# A minibinder against the strands and helix of a BON domain-containing protein

The surface our binder covered had two main parts. One was an exposed strand edge that led to a hydrophobic patch around a tryptophan. The other was the face of a neighbouring helix, rich in charged and polar side chains. Both belonged to a BON domain-containing protein from Ohtaekwangia.

Here was the target: MKNSKELQHDVQEALTQNPSLKEKISDLRTSVNNGYVIITGTADNVKLRQQVDQVVRNIPGITFRNDIKIASPITQRVAVQIDWINGKIGLTQ

And here was the starting minibinder, 79 residues long: SEENIVTEVEIIIGGYTATILLAADEMREVREGIAAGGTDSKEFRRTLDALHDAIKNRASEFEIMEIFLKLARVMRDAQ

Backbone model:
Amino acid sequence: MKNSKELQHDVQEALTQNPSLKEKISDLRTSVNNGYVIITGTADNVKLRQQVDQVVRNIPGITFRNDIKIASPITQRVAVQIDWINGKIGLTQ
Amino acid sequence: SEENIVTEVEIIIGGYTATILLAADEMREVREGIAAGGTDSKEFRRTLDALHDAIKNRASEFEIMEIFLKLARVMRDAQ
């Protein structure tokens, strides 16, 4: 299995090879804890954070968590209430 | 434009709560799934239980988001 240095390298390489992410790597941090990768930092928008997630999840053998924060202001808030037992779901705004 | 819309979604299930952030297209999928209301399948029950467990066990926002979006798609596509 890959060690921490190898995992960190694989993440950095994957992010560097993506042109949209290349300029944002300095805003992100990759750490490895017992073979578990954690990515932190700040993304300008939700799509950037999602793009990091897609790139990293395709790394062979990766187990990771994406803890990137979104800098963009929240423009809408909704609640989704789920009756777990009866399988009923509703939106509340 | 749509790419600037960020919806904060509070998911409340079984006494547990999680908060995720969705882009406009993802929130549209959620609204479509809820409107379709396809909740009668084994896949729906399995996905709902996975969502509950992920929230209860404090899984990452992205794992919870992934399961929640899958749930919306299952409700839309119900069979």
């Amino acid at each position: 299995m890959k060690n921490s240095k190898e995992l960190q390298h694989d993440v950095q390489e994957a992010l560097t090879q993506n042109p949209s992410l290349k300029e944002k790597i300095s805003d992100l941090r990759t750490s490895v804890n017992n073979g578990y990768v954690i990515i932190t930092g700040t993304a300008d928008n939700v799509k950037l954070r999602q793009q990091v997630d897609q790139v990293v999840r395709n790394i062979p053998g990766i187990t990771f968590r994406n803890d990137i924060k979104i800098a963009s202001p929240i423009t809408q808030r909704v609640a989704v209430q789920i009756d777990w037992i009866n399988g009923k779901i509703g939106l509340t705004q | 434009s749509e790419e600037n819309i960020v919806t904060e979604v509070e998911i409340i299930i079984g006494g547990y709560t999680a908060t995720i952030l969705l882009a406009a297209d993802e929130m549209r999928e959620v609204r479509e799934g809820i409107a379709a209301g396809g909740t009668d399948s084994k896949e729906f029950r399995r996905t709902l239980d996975a969502l509950h467990d992920a929230i209860k066990n404090r899984a990452s926002e992205f794992e919870i988001m992934e399961i929640f979006l899958k749930l919306a798609r299952v409700m839309r596509d119900a069979q």

Every verdict on binding came from a prediction, as did every structure, and nothing was measured.

In the starting model, the binder's first strand and the loop before it made backbone hydrogen bonds along the target from Thr75 to Ile82. The binder's helices covered target Trp84 and Ile89 and also met the target's helix. Let us take the mutants in order, comparing each with the parent sequence, meaning the best design up to that point. A change was carried forward only if it improved the prediction.

## 1. L21E

The L21E mutant was predicted to associate with the target about as readily as the parent sequence. Leu21, on the binder's second strand, had rested against target Ile70 and Ile74, whereas glutamate formed a salt bridge with target Arg49. Perhaps the new charge pair roughly paid for the lost hydrophobic contact.

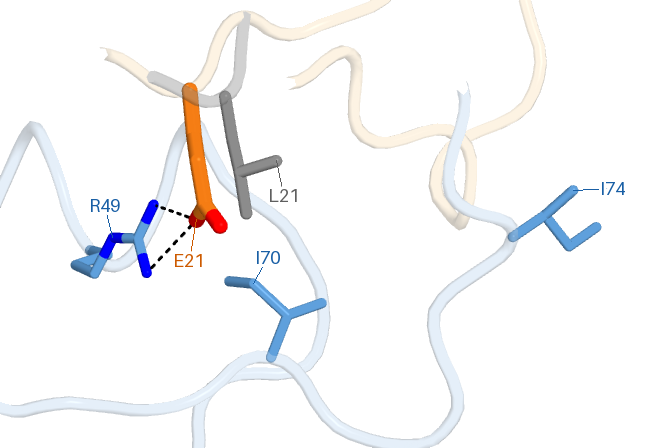
L21E is shown with the old side chain in gray, the new one in orange, and target Arg49, Ile70 and Ile74 in blue. Here and below, any dashes link polar atoms that lie close in one sampled model; the description keeps to bonds found in a majority of the models.

## 2. I12F

For I12F, the result was a gain in predicted binding over the parent sequence, and the change was kept. Like isoleucine, phenylalanine on the first strand made backbone hydrogen bonds to target Val80 and Ile82 and lay against Gln81. Elsewhere, binder Glu26 picked up contact with target Lys47. The broader ring may have covered the strand better, but its unchanged partners left the gain unexplained.

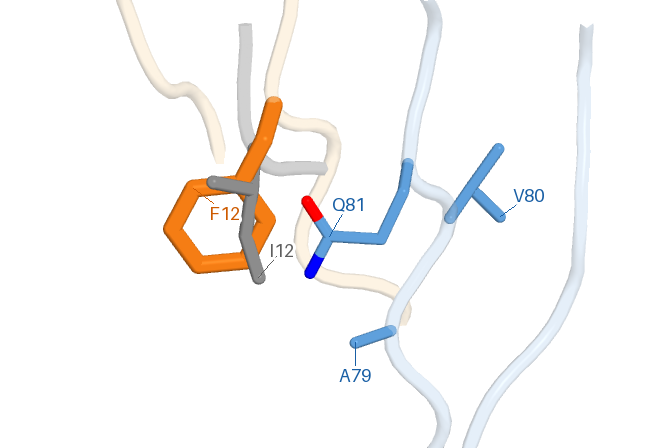
I12F is shown beside target Ala79, Val80 and Gln81.

## 3. I5L

The binder bearing I5L performed like the parent sequence in the prediction. Ile5, in the binder's opening loop, had only grazed target Thr75 and Gln76. Leucine settled against Thr75, and binder Arg31 gained a hydrogen bond to target Gln76, yet these additions brought no clear benefit.

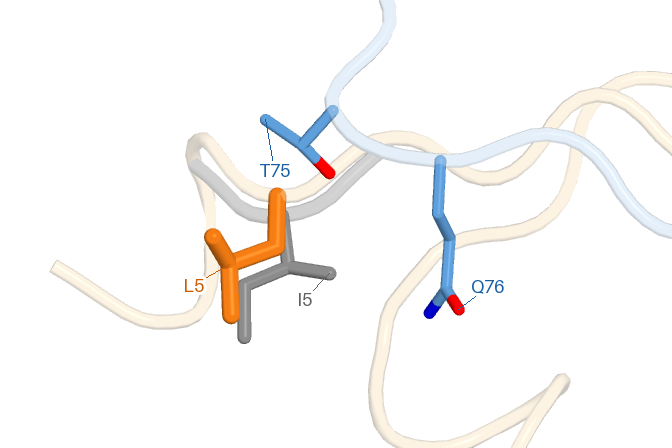
I5L appears with target Thr75 and Gln76.

## 4. E63Q

With E63Q, the binder was expected to associate as readily as the parent sequence. Glutamate and glutamine at this third-helix position both just brushed target Arg57, so the charge probably counted for little in this design.

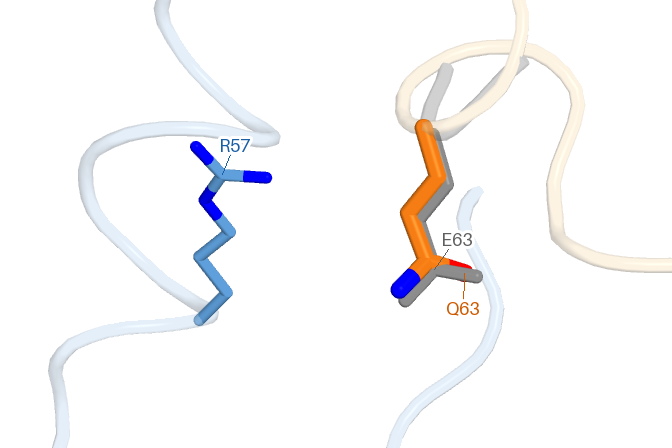
E63Q is drawn next to target Arg57.

## 5. D25Y

Computed binding for D25Y showed a large loss relative to the parent sequence. Asp25, on the binder's first helix, had formed a salt bridge with target Lys47. Tyrosine was bulkier and carried no charge to pair with that lysine, a plausible cause. The mutant could not be placed reliably on the target, however, so its own contacts were unknown.

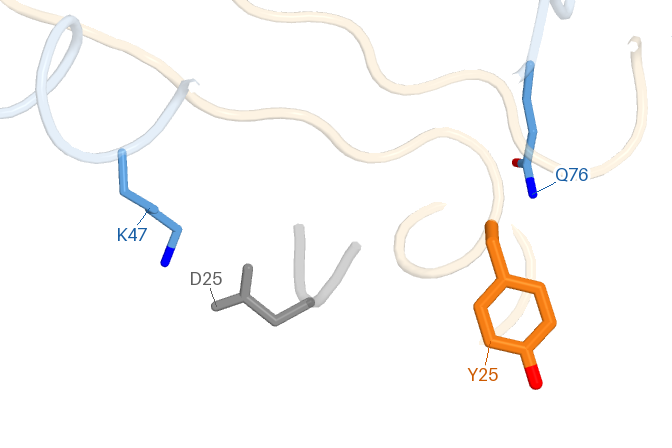
The D25Y mutant is laid onto the parent's pose, with target Lys47 and Gln76.

## 6. N4Q

The binder bearing N4Q was predicted to underperform the parent sequence. Asn4, in the opening loop, had skimmed target Ser72 and Thr75, and glutamine skimmed only Thr75. Although contacts formed elsewhere, binder Val6 lost target Val46 and Ile74, and binder Ala23 lost target Lys47. The longer side chain may have unsettled the loop's seating.

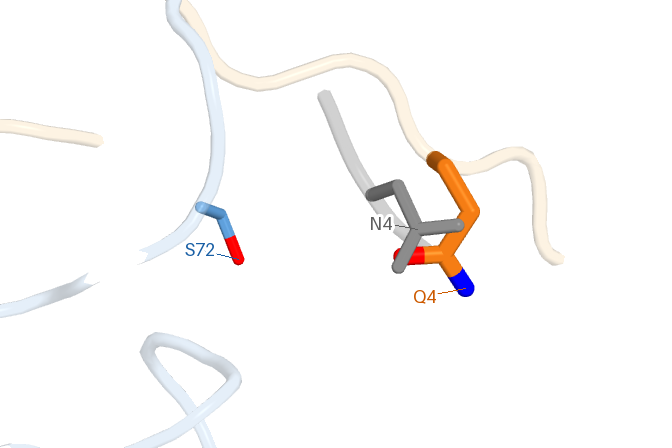
N4Q is shown near target Ser72.

## 7. L71M

The L71M mutant associated as readily as the parent sequence in the model. From the third helix, leucine and methionine both pressed against target Ile89, which apparently accepted either hydrophobic partner. Binder Met27 lost contact with target Leu91 at no evident cost.

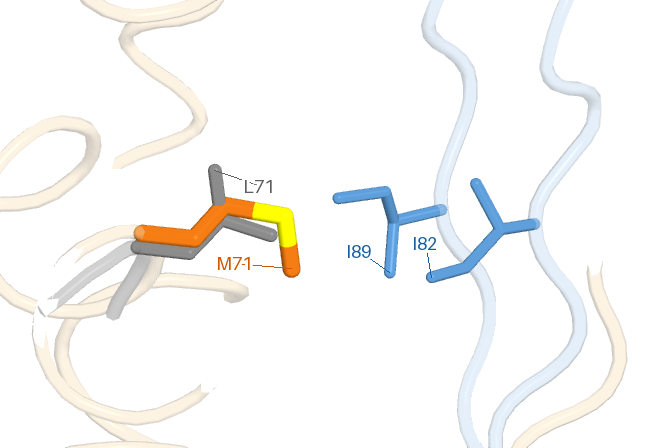
L71M appears with target Ile82 and Ile89.

## 8. V6E

For V6E, predicted binding came out as a loss relative to the parent sequence. Val6, just before the first strand, had nestled against target Val46 and Ile74 while pairing its backbone with those of Thr75 and Gln76. Glutamate found hydrogen bonds to target Ser72 and the Val46 backbone and kept one to Thr75, but gave up Ile74 and the backbone pairing. A charged group seemed a poor trade for a compact hydrophobic one that let the strands pair further.

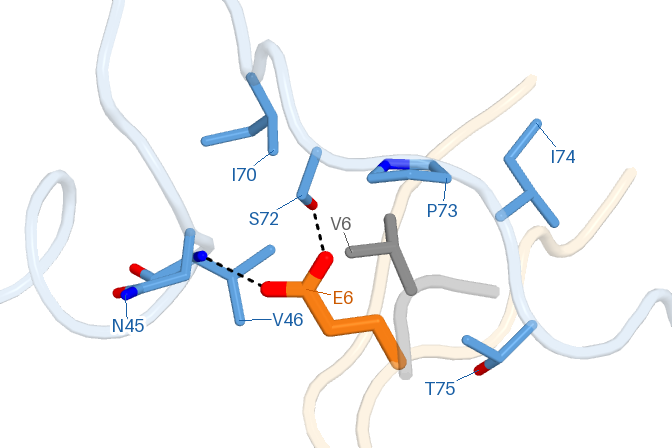
V6E is shown among target residues including Asn45, Val46, Ser72, Ile74 and Thr75.

## 9. L22F

The binder carrying L22F was computed to perform like the parent sequence. On the second strand, both leucine and phenylalanine made only glancing contact with target Val46, so the larger ring apparently found little more to cover.

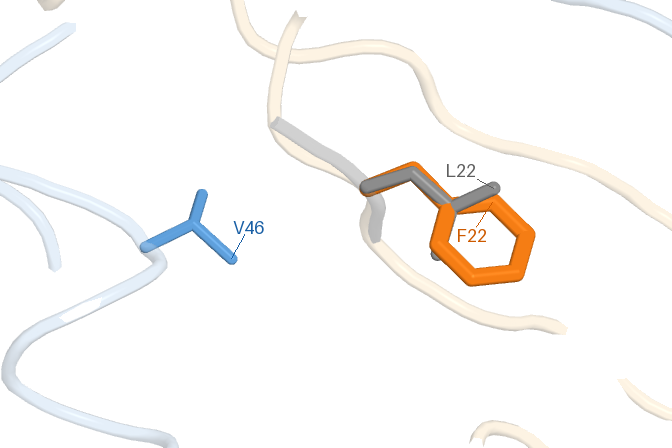
L22F is drawn beside target Val46.

## 10. L48F

The L48F mutant was predicted to associate less readily than the parent sequence. This second-helix position still touched target Ile82 and Trp84. However, binder Ile13 lost Trp84, and binder Arg45 lost its hydrogen bonds to the backbone of target Trp84 and Ile85. The ring was probably too large for the space and pushed its neighbours off the target.

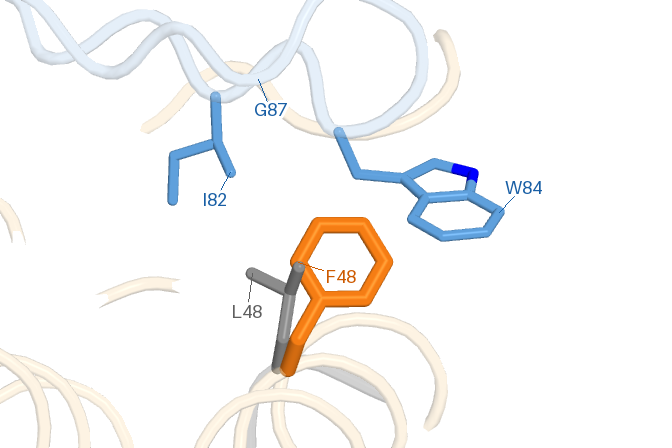
L48F appears with target Ile82, Trp84 and Gly87.

## 11. D25L

For D25L, the result was a large loss in modelled binding against the parent sequence. No trustworthy arrangement of the complex emerged. Leucine was much closer to aspartate in size than tyrosine had been, yet it too fared badly, which pointed to the missing salt bridge with target Lys47 more than to bulk.

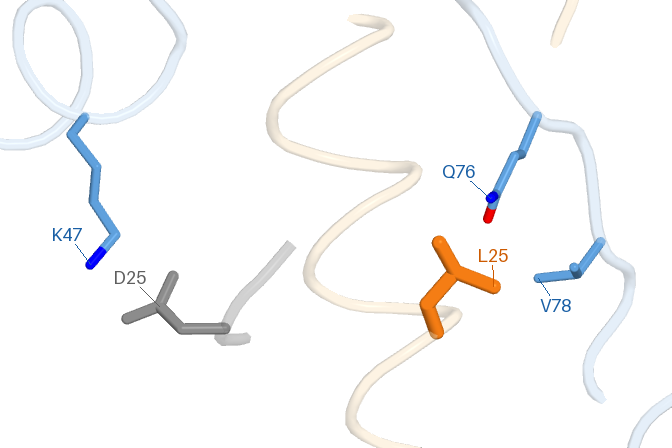
The D25L mutant is laid onto the parent's pose, with target Lys47, Gln76 and Val78.

## 12. F62L

The binder bearing F62L underperformed the parent sequence in the prediction. Phe62, on the third helix, had lain across Gln50 and Asp53 of the target's helix. Leucine kept Asp53 and reached target Asn66 but lost Gln50, while binder Glu66 came close to the like charge of Asp53. The flat ring may have covered this helix face better and held the acids apart.

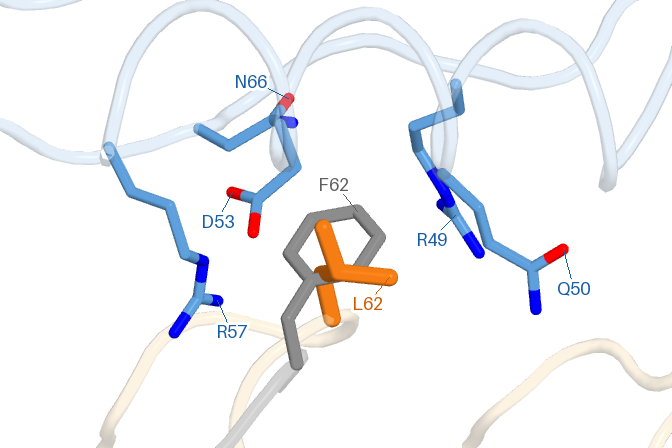
F62L is shown with target Arg49, Gln50, Asp53, Arg57 and Asn66.

## 13. E3D

With E3D, the binder was expected to associate less readily than the parent sequence. Glu3, in the opening loop, had only just reached target Asn45, and the shorter aspartate made no lasting contact. Binder Glu26 also lost target Lys47, while binder Leu21 gained target Ile70. Such small shifts did not clearly explain the loss.

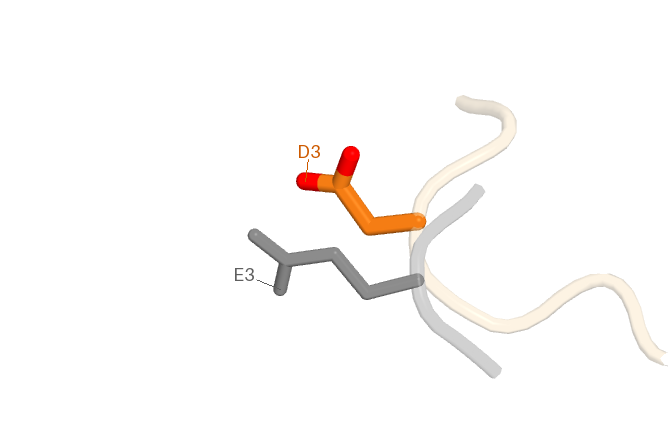
E3D is shown with no target residue close enough to be drawn.

## 14. F62E

Predicted binding for F62E was a loss relative to the parent sequence. Glutamate gave up the ring's contacts with target Gln50 and Asp53 and found no stable partner, perhaps because Asp53 repelled it. Binder Ala23, Asp25 and Glu26 all lost hold of target Lys47 as well. Taken with F62L, this suggested that the aromatic ring helped seat the binder on the helix.

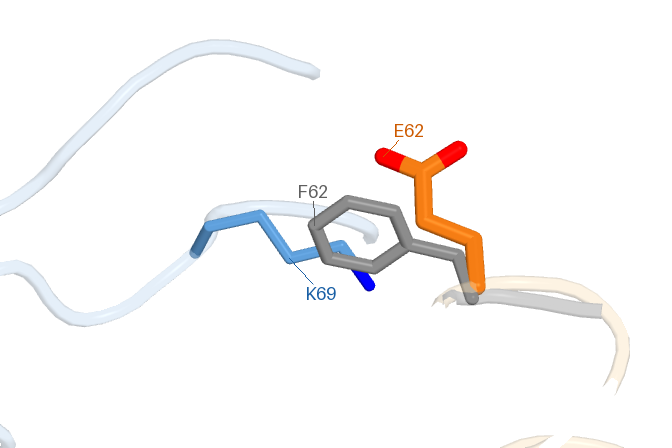
F62E is shown with the old binder laid onto the new pose, beside target Lys69.

## 15. E26Q

The binder bearing E26Q was predicted to outperform the parent sequence, and this change joined I12F. On the first helix, glutamine leaned on target Lys47 and hydrogen-bonded to Gln50, just as glutamate had. The opening loop shifted too, with binder Asn4 gaining a backbone bond to target Ile74 as binder Val6 lost its bonds to Thr75. An amide, able to donate as well as accept hydrogen bonds, may have suited Gln50 better, though the contacts did not settle the matter.

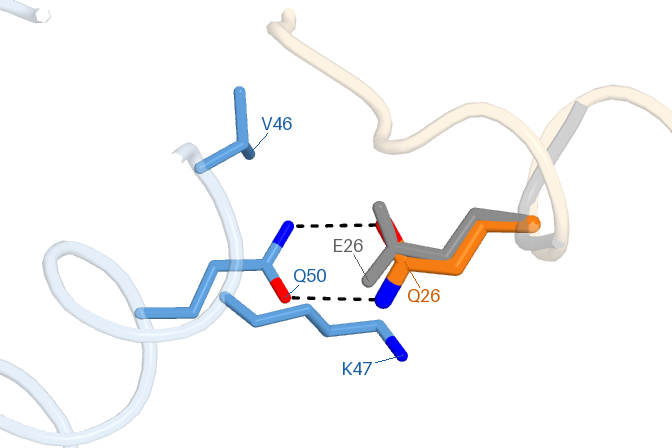
E26Q appears with target Val46, Lys47 and Gln50.

## 16. Q26T

The Q26T mutant was computed to associate far less readily than the parent sequence. Threonine lost the hydrogen bond to target Gln50 and scarcely reached Lys47. It was probably too short to span the gap, and its branched shape may also have suited the binder's helix poorly.

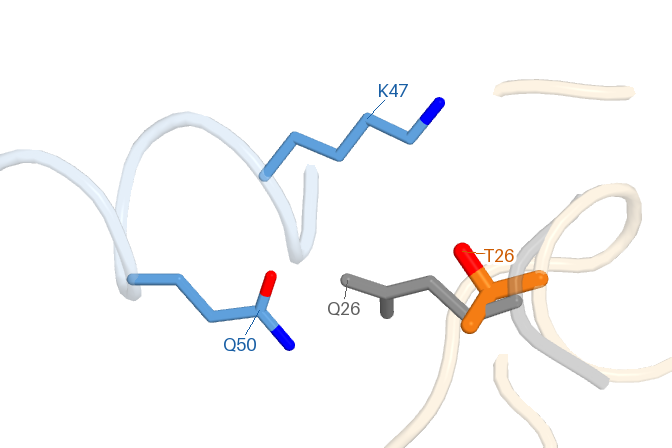
Q26T is drawn with target Lys47 and Gln50.

## 17. Q26K

For Q26K, predicted binding fell far below that of the parent sequence. Lysine had ample length, yet it held neither target Lys47 nor Gln50. Repulsion from Lys47 was a likely reason, so this position seemed to need both reach and a compatible polar tip.

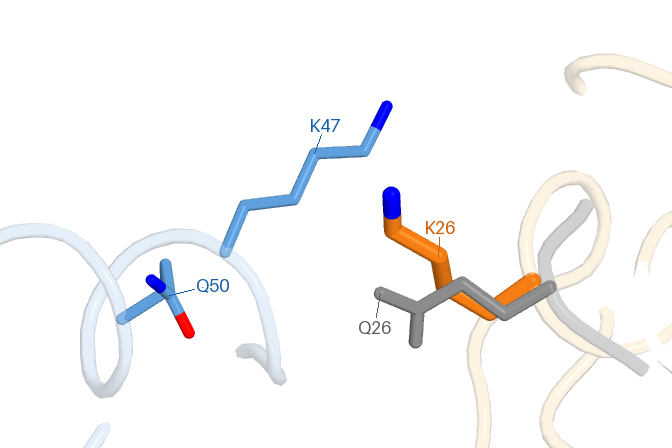
Q26K is drawn with target Lys47 and Gln50.

## 18. I5E

The binder bearing I5E outperformed the parent sequence in the prediction, and the change was kept. Ile5 had by now been resting on target Gln76, whereas glutamate only grazed Thr75. Next door, binder Val6 regained target Ile74 and its backbone bonds to Thr75, though it lost Val46, and binder Asn4 let go of Ile74. Since leucine had earlier made no difference here, a side chain at ease in water may have helped the loop settle.

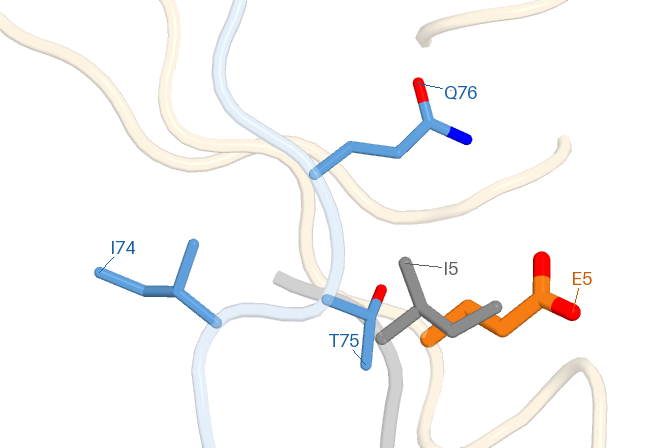
I5E appears with target Ile74, Thr75 and Gln76.

## 19. E8D

The E8D mutant was predicted to associate less readily than the parent sequence. On the first strand, aspartate preserved the contacts with target Ile74 and Arg77, the salt bridge to Arg77, and the backbone bonds to Gln76 and Val78. The contacts therefore offered no explanation, although aspartate's shorter reach and weaker preference for strands were both possible causes.

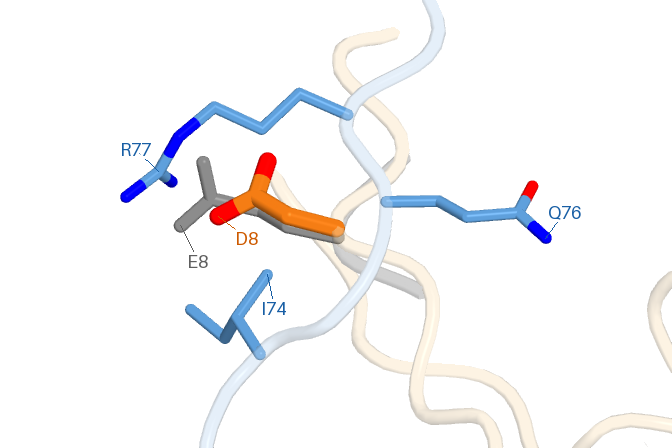
E8D is shown beside target Ile74, Gln76 and Arg77.

## What the predictions favored

The best design carried I12F, E26Q and I5E, and its predicted binding was far better than that of the starting design.

This was its sequence: SEENEVTEVEIFIGGYTATILLAADQMREVREGIAAGGTDSKEFRRTLDALHDAIKNRASEFEIMEIFLKLARVMRDAQ

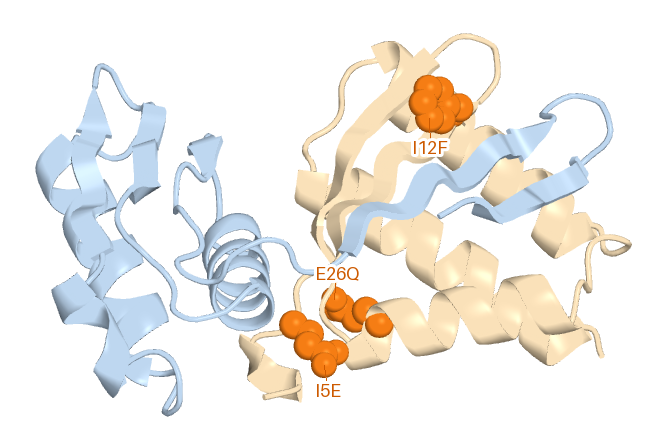
The whole final complex is shown with the target in pale blue, the binder in pale orange, and the side chains changed by I5E, I12F and E26Q as orange spheres.

So what did this target want from a binder? Along its strand edge, the predictions favored backbone pairing from binder position 6 to 12, with a compact hydrophobic valine at 6, a glutamate at 8 reaching target Arg77, and an aromatic ring at 12. At binder position 5, they preferred glutamate to isoleucine.

On the target's helix, they favored an acidic Asp25 from the binder opposite target Lys47, a long neutral amide at 26 reaching target Gln50, and a phenylalanine at 62 over target Gln50 and Asp53. The hydrophobic patch was suited by leucine at binder position 48, against target Ile82 and Trp84, and by leucine or methionine at 71, against target Ile89.

Above all, the predictions argued against replacing binder Asp25 with an uncharged, bulkier residue, or putting a short or positive side chain at 26. They also disfavored a ring at 48, an acid at 6, removal of the ring at 62, shorter acids at 3 and 8, and a longer amide at 4.